# Substitutions in an antibody Fv against a CDC48 N-terminal subdomain domain-containing protein

Target sequence: MAKKPYKELLGNRIYVNVPKKDESKIIVDENTKEALQREMLKKMSKLKVYDVGDIVKNVKVGDTVLVDPGKLKDAMVIPLSDDKDVLLVSPFDILHVW

Starting Fv, numbered sequentially along each chain: VH: EVQLQQSGPELVKPGASVKMSCKASGYSITAGTMHWVKQKPGQGLEWIGFIKPHRGKAKYNEKFKGKATLTSDKSSSTAYMELSSLTSKDSAVYYCARMNVLGLGLDYWGQGTTLTVSS VL: DVLMTQTPLSLPVSLGDQASISCRSSQSLLDSDGDTNLEWYLQKPGQSPKLLIYKASNRDSGVPDRFSGSGSGTDFTLKISRVEAEDLGVYYCFQTLQEPYTFGGGTKLEIK

The two are predicted to dock like this:
């Protein structure tokens, strides 16, 4: 979609998109709670790969991956531009590609 | 091995300012947001605000606007809170606490910094 | 501001009892993403608070399964199925739906 704001990700590194967050939280009725929560859990378990480092072999840009949740919560947030953040993860923390 | 190490106790006079620190080790300070919480002796918890270290932006509980200033330094992995125009009402234990990048609660806490403002 | 009301203020128990702590919010804590923005913390004597439950019902890593959170909308409950000595202290609920984020007043779990 957009051009990357940098030339190349180096090494054994992967950028994944931050799970969508609603900056303007809106109170919803209880009738839709379970459906919304189920969809959010799916988003947390399916993260899209934004970029891969030059030596990464088994994961490619555009893949959807499951990252170890224990490692994901401590992932660095990298601000790429004014309106784009990504999470930095290691290939070793990827449990599988979907 | 994750630790939030806060600066030591402070004894100060009314009208002064104090700047306390919260050093993160075992994880990157840019992994989530850093929150600050006040607890007066024998009382409950009160949320002060947070800073996003990856962007250097802070948000405040309105009760603490003008009282508290939150900053961070990524290179030293340290968050700071400055409290100004101190009064006896500011005497409390102050905690830093990290909310993770997934927003799943305040999962790491510092040991607290005790501030005593003597009259 | 979202007001968080905890009951009881003090809950005396014997070891091995079941305990139940209530938290009520002045408005629904359910957001548009389907998350209930309610957390539970335990502060043991002389210690910092520790996260127990996030999103109303999910235990943080390492929290024993005798702790369970439930509730929806404005009414929330933390249950401890078999109280142990290490569970004693003050329990706080906390909402992160709307700034300023607010804690409940606390519930002291103590021995009869």
């Amino acid at each position: 979609m957009a051009k990357k704001p940098y030339k190349e990700l180096l090494g054994n590194r992967i950028y994944v998109n931050v799970p969508k967050k609603d900056e303007s939280k809106i109170i919803v009725d209880e009738n839709t709670k379970e459906a919304l929560q189920r969809e959010m859990l799916k988003k947390m378990s399916k993260l899209k790969v934004y970029d891969v480092g030059d030596i990464v072999k088994n994961v490619k840009v555009g893949d959807t991956v499951l990252v170890d949740p224990g490692k994901l919560k401590d992932a660095m947030v990298i601000p790429l531009s004014d309106d784009k953040d990504v999470l930095l993860v290691s290939p070793f923390d990827i449990l599988h590609v979907w | 091995e994750v630790q939030l190490q806060q600066s030591g106790p402070e004894l100060v006079k009314p009208g002064a300012s104090v700047k306390m620190s919260c050093k993160a080790s075992g994880y990157s300070i840019t992994a989530g947001t850093m929150h600050w919480v006040k607890q007066k002796p024998g009382q409950g918890l009160e949320w002060i605000g947070f800073i996003k270290p990856h962007r250097g932006k802070a948000k405040y509980n309105e009760k603490f606007k003008g009282k508290a200033t939150l900053t961070s330094d990524k290179s030293s992995s340290t968050a700071y809170m400055e409290l100004s125009s101190l009064t006896s009402k500011d005497s409390a234990v102050y905690y830093c606490a990290r909310m993770n990048v997934l927003g799943l609660g305040l999962d790491y806490w510092g040991q607290g910094t005790t501030l005593t403002v003597s009259s | 501001d979202v007001l968080m009301t905890q009951t009881p203020l003090s809950l005396p128990v014997s070891l091995g009892d079941q305990a139940s702590i209530s938290c009520r919010s002045s408005q629904s804590l359910l957001d548009s993403d389907g998350d209930t923005n309610l957390e539970w913390y335990l502060q043991k004597p002389g210690q910092s608070p520790k996260l127990l439950i996030y999103k109303a019902s999910n235990r943080d890593s390492g929290v024993p399964d005798r702790f369970s959170g439930s509730g929806s909308g404005t009414d929330f409950t933390l249950k401890i199925s078999r109280v142990e000595a290490e569970d004693l202290g003050v329990y706080y609920c906390f909402q992160t739906l709307q700034e300023p984020y607010t804690f409940g007043g606390g519930t002291k779990l103590e021995i009869k």

All structures and binding effects described here are computed, not measured.

## Heavy-chain p.Lys52Asn

Heavy-chain Lys52, in CDR-H2, has no stable contact with the target. With asparagine there, the modelled interaction gets weaker. The mutant cannot be placed reliably, and the starting contacts do not explain the loss.

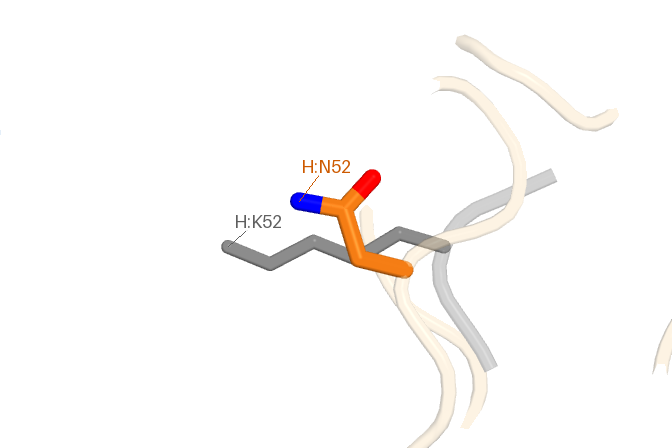
Heavy-chain p.Lys52Asn, old side chain gray and new orange, with no target residue (blue in close-ups) near enough to draw. Throughout, dashed lines are the polar contacts of just the one model drawn; some don't hold up in repeat predictions, and the text doesn't count them.

## Heavy-chain p.Arg98Trp and light-chain p.Leu97Trp

Heavy-chain Arg98 (CDR-H3) forms a salt bridge with target Asp74, near the like-charged Lys73. Light-chain Leu97 (CDR-L3) rests against target Lys25 and Ile27. Two tryptophans weaken the modelled interaction and leave the binding geometry uncertain. Either the lost charge pair or the added bulk could be responsible.

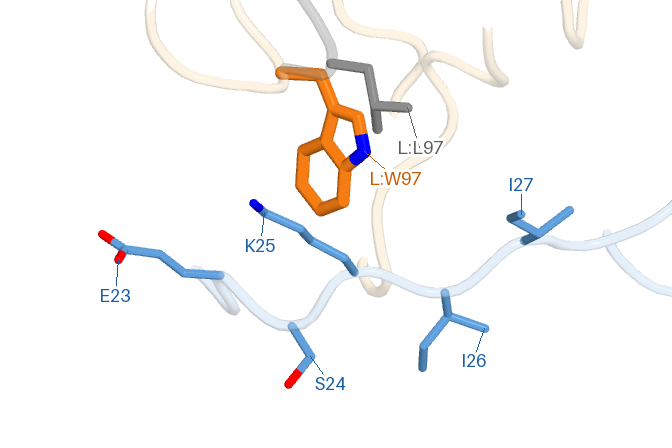
Light-chain p.Leu97Trp with target residues Glu23 to Ile27.

## Heavy-chain p.Leu102Asn

In CDR-H3, heavy-chain Leu102 nestles against target Met44, Leu72 and Lys73. The modelled interaction is weaker with asparagine. No dependable complex emerges, but a polar amide probably suits this largely hydrophobic patch poorly.

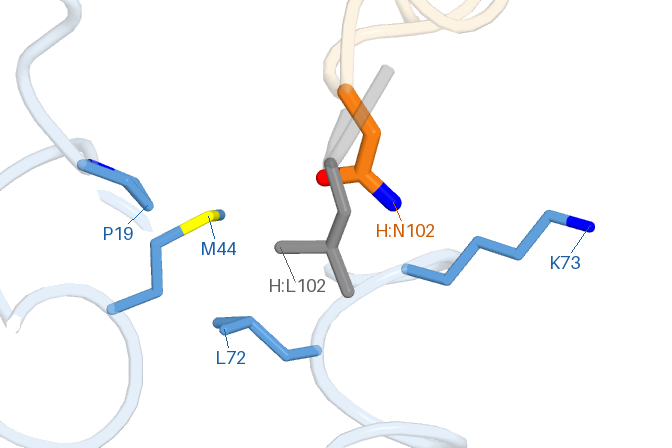
Heavy-chain p.Leu102Asn with target Pro19, Met44, Leu72 and Lys73.

## Heavy-chain p.Val101Phe

Neighbouring heavy-chain Val101 leans on target Lys73. Phenylalanine makes the modelled interaction weaker. Its contacts are unresolved, though the rigid ring may need more room than the site offers.

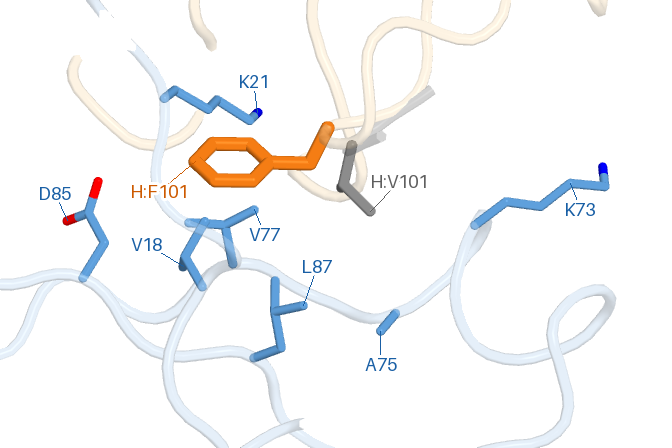
Heavy-chain p.Val101Phe overlaid on the current lead's pose, with target Val18, Lys73, Val77 and Leu87.

## Light-chain p.Leu30Thr

Light-chain Leu30, in CDR-L1, lies against target Val28 and Lys33. On changing to threonine, the modelled interaction weakens, and the complex is poorly defined. A shorter, more polar side chain likely gives up nonpolar contact.

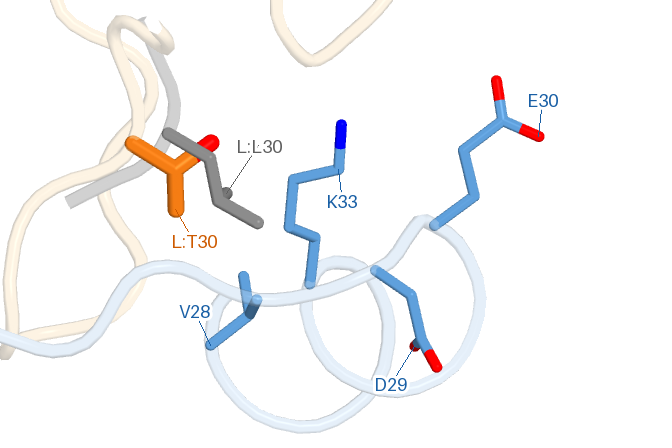
Light-chain p.Leu30Thr with target Val28, Asp29, Glu30 and Lys33.

## Light-chain p.Asp33Arg

Light-chain Asp33 (CDR-L1) touches target Met40 and hydrogen-bonds to the backbone of target Asp22, despite their shared negative charge. Arginine leaves the modelled interaction about the same. It bonds to the backbone of target Lys20 and lies along Lys21, Asp22, Glu23 and Met40, apparently an even trade. The starting design remains the current lead.

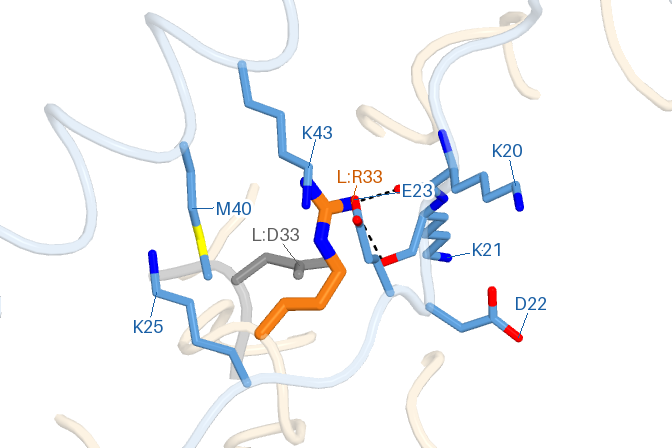
Light-chain p.Asp33Arg with target Lys20 to Glu23 and Met40.

## Heavy-chain p.Leu104Glu and light-chain p.Asp60Tyr

Heavy-chain Leu104 (CDR-H3) only grazes target Met44, while light-chain Asp60 (CDR-L2) has no lasting target contact. With glutamate and tyrosine respectively, the modelled interaction gets stronger, and this mutant becomes the current lead.

Both new residues reach target Lys73: Glu104 brushes it and Tyr60 hydrogen-bonds to it. Elsewhere, light-chain Asp33 no longer sits by the like charge of target Asp22. An acid near the lysine may help, as may the hydrogen bond, but their effects cannot be separated.

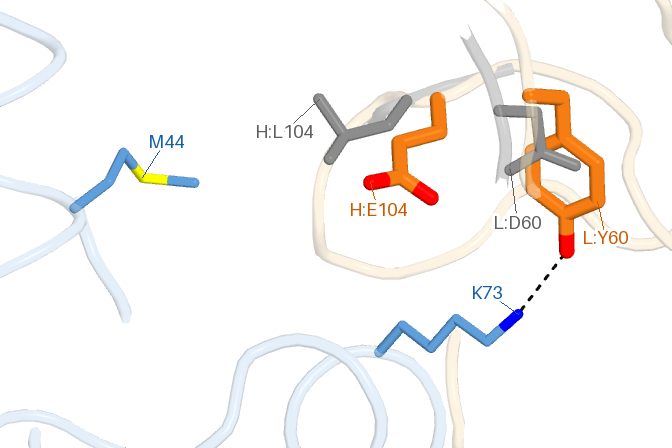
Light-chain p.Asp60Tyr and heavy-chain p.Leu104Glu with target Met44 and Lys73.

## Heavy-chain p.Val101Ile

Heavy-chain Val101, against target Lys73, grows by one carbon to isoleucine. The modelled interaction is essentially unchanged, so valine stays. Isoleucine meets target Leu72 and Leu87 instead, suggesting that a slightly larger aliphatic group fits without adding much.

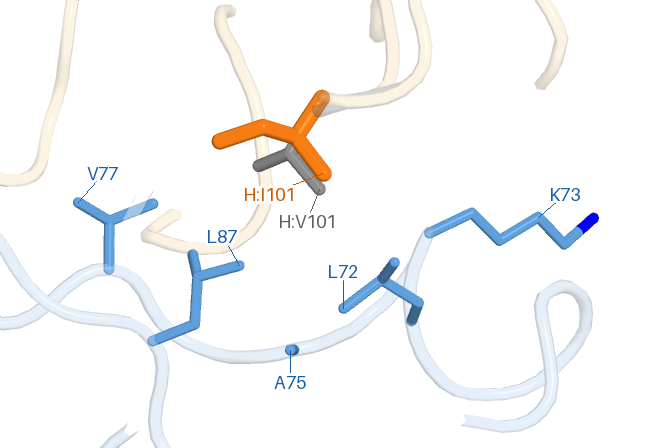
Heavy-chain p.Val101Ile with target Leu72, Lys73 and Leu87.

## Heavy-chain p.Ala31Phe and light-chain p.Leu30Trp

Heavy-chain Ala31 (CDR-H1) sits against target Asp74, and light-chain Leu30 against target Val28, Glu30 and Lys33. Aromatic replacements make the modelled interaction far weaker, with no trustworthy placement of the Fv. Crowding at either site is plausible.

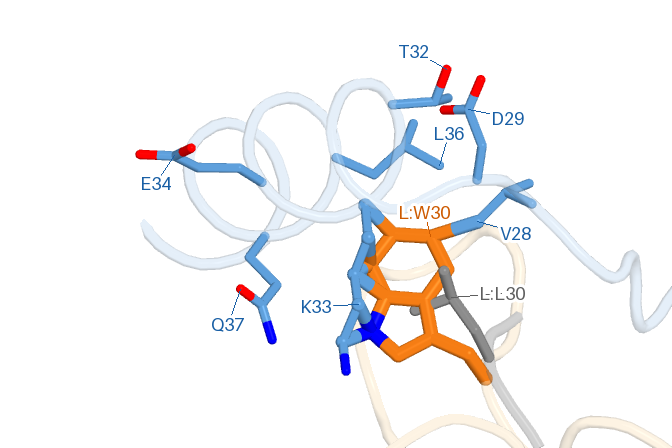
Light-chain p.Leu30Trp with target Val28, Lys33, Leu36 and Gln37.

## Heavy-chain p.His54Val and p.Arg55Gln

In CDR-H2, heavy-chain His54 touches target Val77 and hydrogen-bonds to Asp85. Heavy-chain Arg55 rests on target Pro79, forms a salt bridge with Asp85, and bonds to the backbone of Ser81, Asp82 and Lys84.

The modelled interaction weakens sharply in the double mutant, whose contacts are uncertain. Glutamine lacks the charge and reach that probably hold this acidic loop, although losing histidine may also matter.

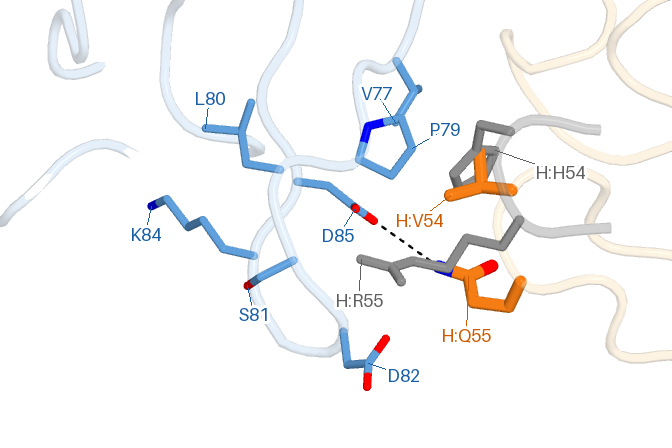
Heavy-chain p.His54Val and p.Arg55Gln with target Val77, Pro79, Asp82 and Asp85.

## Heavy-chain p.Arg55Tyr and light-chain p.Gly34Glu

Tyrosine replaces the same loop-binding heavy-chain Arg55, and glutamate replaces light-chain Gly34 (CDR-L1), whose backbone hydrogen-bonds to target Gln37. A much weaker modelled interaction results, without a credible bound arrangement. Tyrosine cannot form the salt bridge, and the glycine position may not tolerate a side chain.

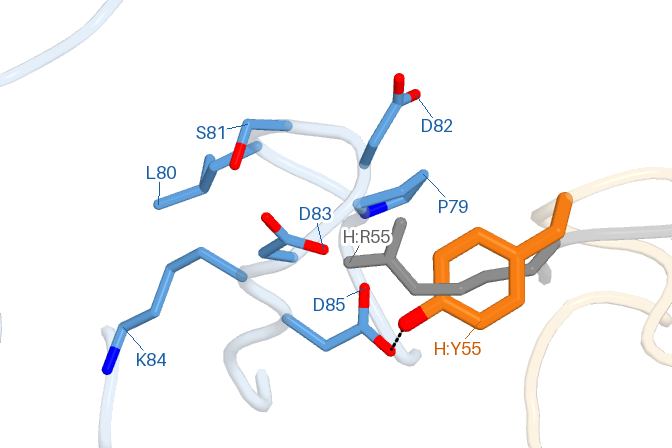
Heavy-chain p.Arg55Tyr with target residues Pro79 to Asp85.

## Heavy-chain p.Asn100Asp and p.Leu102Phe

Heavy-chain Asn100 and Leu102 both contact target Lys73, and the leucine also meets target Leu72. Aspartate and phenylalanine together weaken the modelled interaction. The geometry is unclear, but the ring may fit badly, or the new charge may be costly to bury.

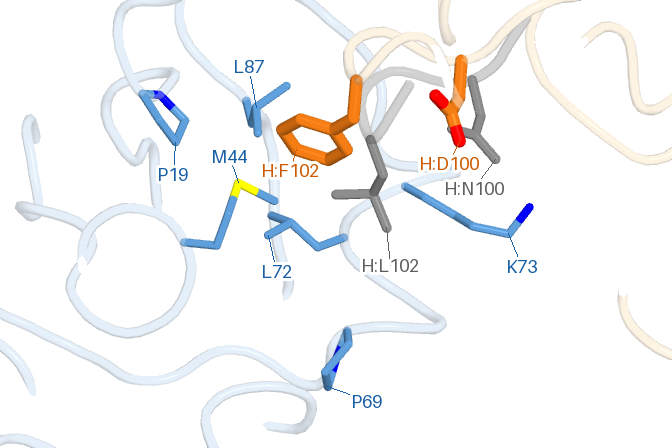
Heavy-chain p.Asn100Asp and p.Leu102Phe with target Met44, Leu72 and Lys73.

## Heavy-chain p.Ala31Arg and light-chain p.Leu30Gln

Heavy-chain Ala31, beside target Asp74, becomes arginine, while light-chain Leu30, on target Val28, Glu30 and Lys33, becomes glutamine. The modelled interaction gets far weaker, and no convincing complex forms. Arginine may be too large despite its complementary charge, or glutamine too polar.

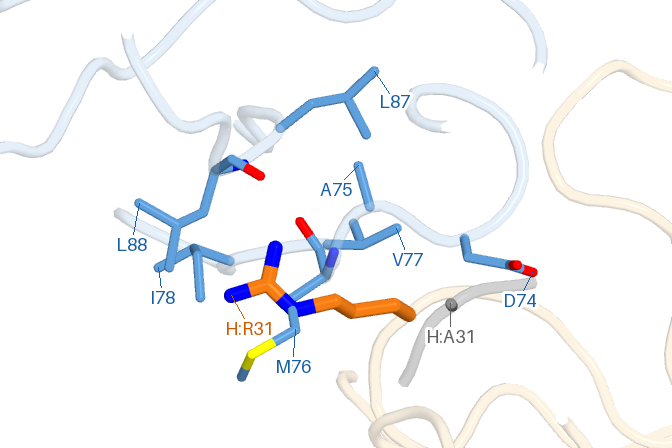
Heavy-chain p.Ala31Arg overlaid on the current lead's pose, with target Asp74 to Ile78, Leu87 and Leu88.

## Heavy-chain p.Val101Arg

Arginine takes the place of heavy-chain Val101, next to target Lys73. This alone greatly weakens the modelled interaction. Its placement is uncertain, but a long cation likely fits poorly among a lysine and hydrophobic residues. Together with phenylalanine and isoleucine, it points to a preference for compact aliphatic groups.

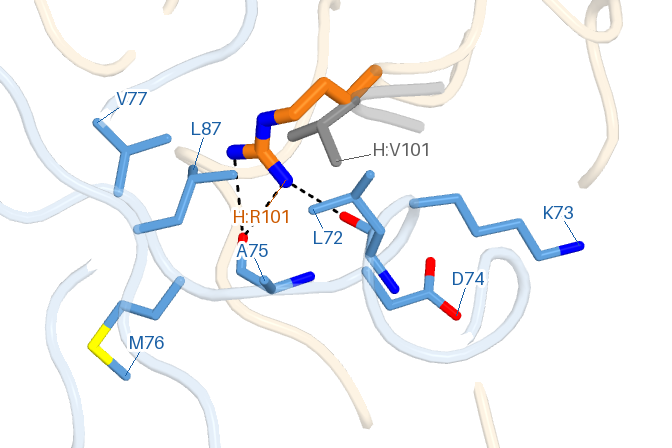
Heavy-chain p.Val101Arg with target Leu72 to Val77 and Leu87.

## Heavy-chain p.His54Tyr

Heavy-chain His54, which contacts target Val77 and hydrogen-bonds to Asp85, becomes tyrosine. The modelled interaction strengthens, and the substitution joins the current lead.

Tyrosine keeps the contact with target Val77 but not the hydrogen bond, while heavy-chain Leu102 regains target Met44. The larger ring may cover the nonpolar surface well enough to outweigh the lost bond.

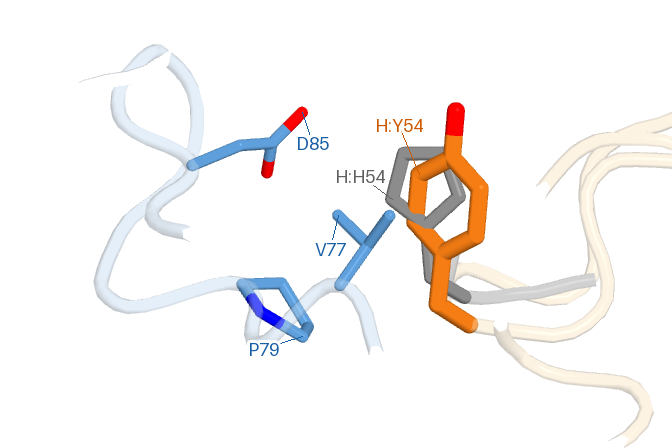
Heavy-chain p.His54Tyr with target Val77, Pro79 and Asp85.

## Light-chain p.Ser28Leu

Light-chain Ser28 (CDR-L1) just skims target Ile27. The modelled interaction holds about level with leucine, which is not kept. It makes only glancing contact with target Ile27, Val28 and Asp29, probably burying too little surface to matter.

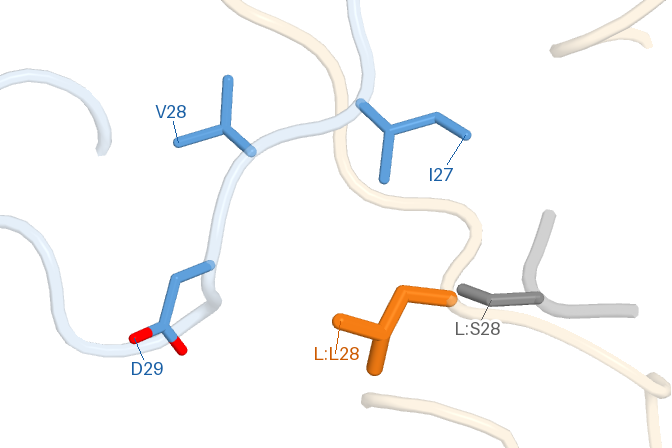
Light-chain p.Ser28Leu with target Ile27, Val28 and Asp29.

## Heavy-chain p.Tyr27Phe and light-chain p.Tyr60Asp

Heavy-chain Tyr27 (CDR-H1), in faint contact with target Asp74, loses its hydroxyl. Light-chain Tyr60, hydrogen-bonded to target Lys73, reverts to aspartate. The pair gives a stronger modelled interaction, and both substitutions enter the current lead.

Heavy-chain Phe27 still only brushes target Asp74, and light-chain Asp60 has no stable partner. Elsewhere, heavy-chain Lys52 gains a salt bridge with target Asp22, heavy-chain Val101 reaches target Val18, and heavy-chain Leu102 exchanges target Lys73 for Pro19. A shift in how the Fv sits may explain the gain, though neither substitution can be credited alone.

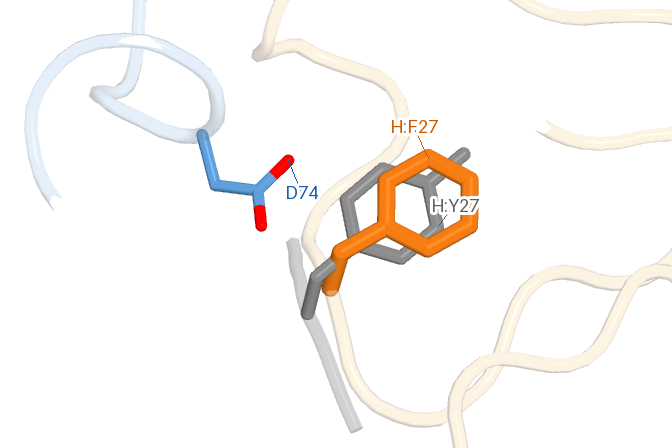
Heavy-chain p.Tyr27Phe with target Asp74.

## Light-chain p.Asp31Ser and p.Thr36Gln

In CDR-L1, light-chain Asp31 forms a salt bridge with target Lys20 and touches Ser24, while light-chain Thr36 scarcely reaches target Lys33. With serine and glutamine, the modelled interaction gets weaker, so the current lead stands.

The serine grazes target Ile26 and Val28, and the glutamine hydrogen-bonds to target Glu30. Target Lys20 loses its salt bridges to light-chain positions 31 and 33, as does target Asp22 to heavy-chain Lys52. New hydrogen bonding apparently cannot repay these losses.

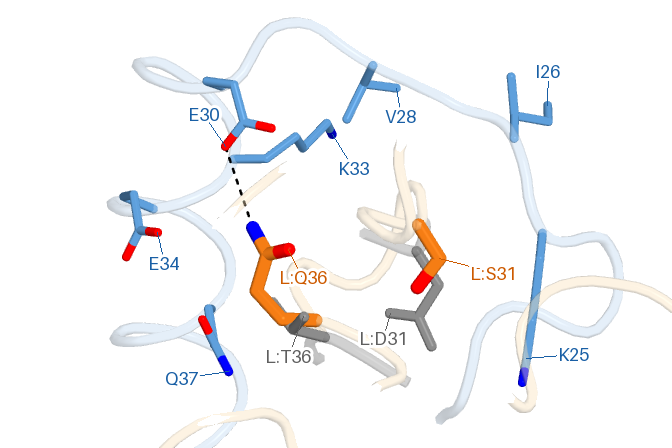
Light-chain p.Asp31Ser and p.Thr36Gln with target Ile26, Val28, Glu30 and Lys33.

## Heavy-chain p.Tyr27Phe, p.His54Tyr and p.Leu104Glu together

The best design carries these three substitutions with the original light chain. Its modelled interaction is far stronger than the starting design's, and its interface is predicted with confidence.

Final sequence: VH: EVQLQQSGPELVKPGASVKMSCKASGFSITAGTMHWVKQKPGQGLEWIGFIKPYRGKAKYNEKFKGKATLTSDKSSSTAYMELSSLTSKDSAVYYCARMNVLGEGLDYWGQGTTLTVSS VL: DVLMTQTPLSLPVSLGDQASISCRSSQSLLDSDGDTNLEWYLQKPGQSPKLLIYKASNRDSGVPDRFSGSGSGTDFTLKISRVEAEDLGVYYCFQTLQEPYTFGGGTKLEIK

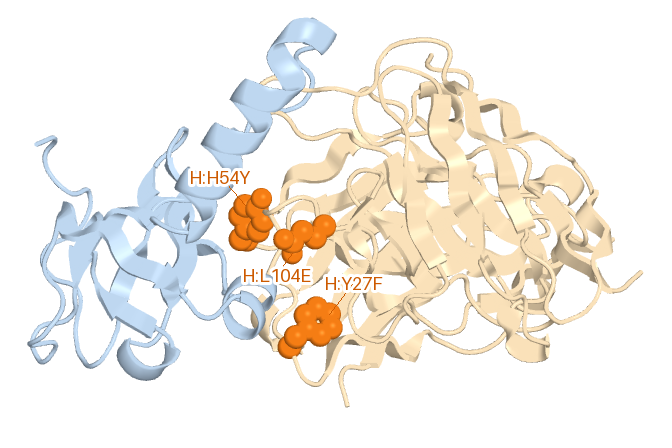
The final complex, target pale blue and Fv pale orange, with side chains that differ from the start as orange spheres.

## What this target wants from a binder

On the heavy chain, the predictions favor tyrosine at 54 against target Val77, a compact aliphatic residue at 101 among target Val18, Val77 and Leu87, and leucine at 102 against target Pro19, Met44 and Leu72. Around them, heavy-chain Lys52, Arg55 and Arg98 pair with target Asp22, Asp85 and Asp74, respectively. Heavy-chain Phe27 and Glu104 accompany gains but are never tested alone.

On the light chain, the predictions favor Leu30 against target Val28, Glu30 and Lys33, and aspartates at 31, 33 and 35 around target Lys20.

They disfavor an aromatic or positive residue at heavy-chain 101, and small polar replacements for heavy-chain Lys52, heavy-chain Leu102 or light-chain Leu30. Paired substitutions also caution, less decisively, against enlarging heavy-chain Ala31 or removing the charges of heavy-chain Arg55, heavy-chain Arg98 and light-chain Asp31.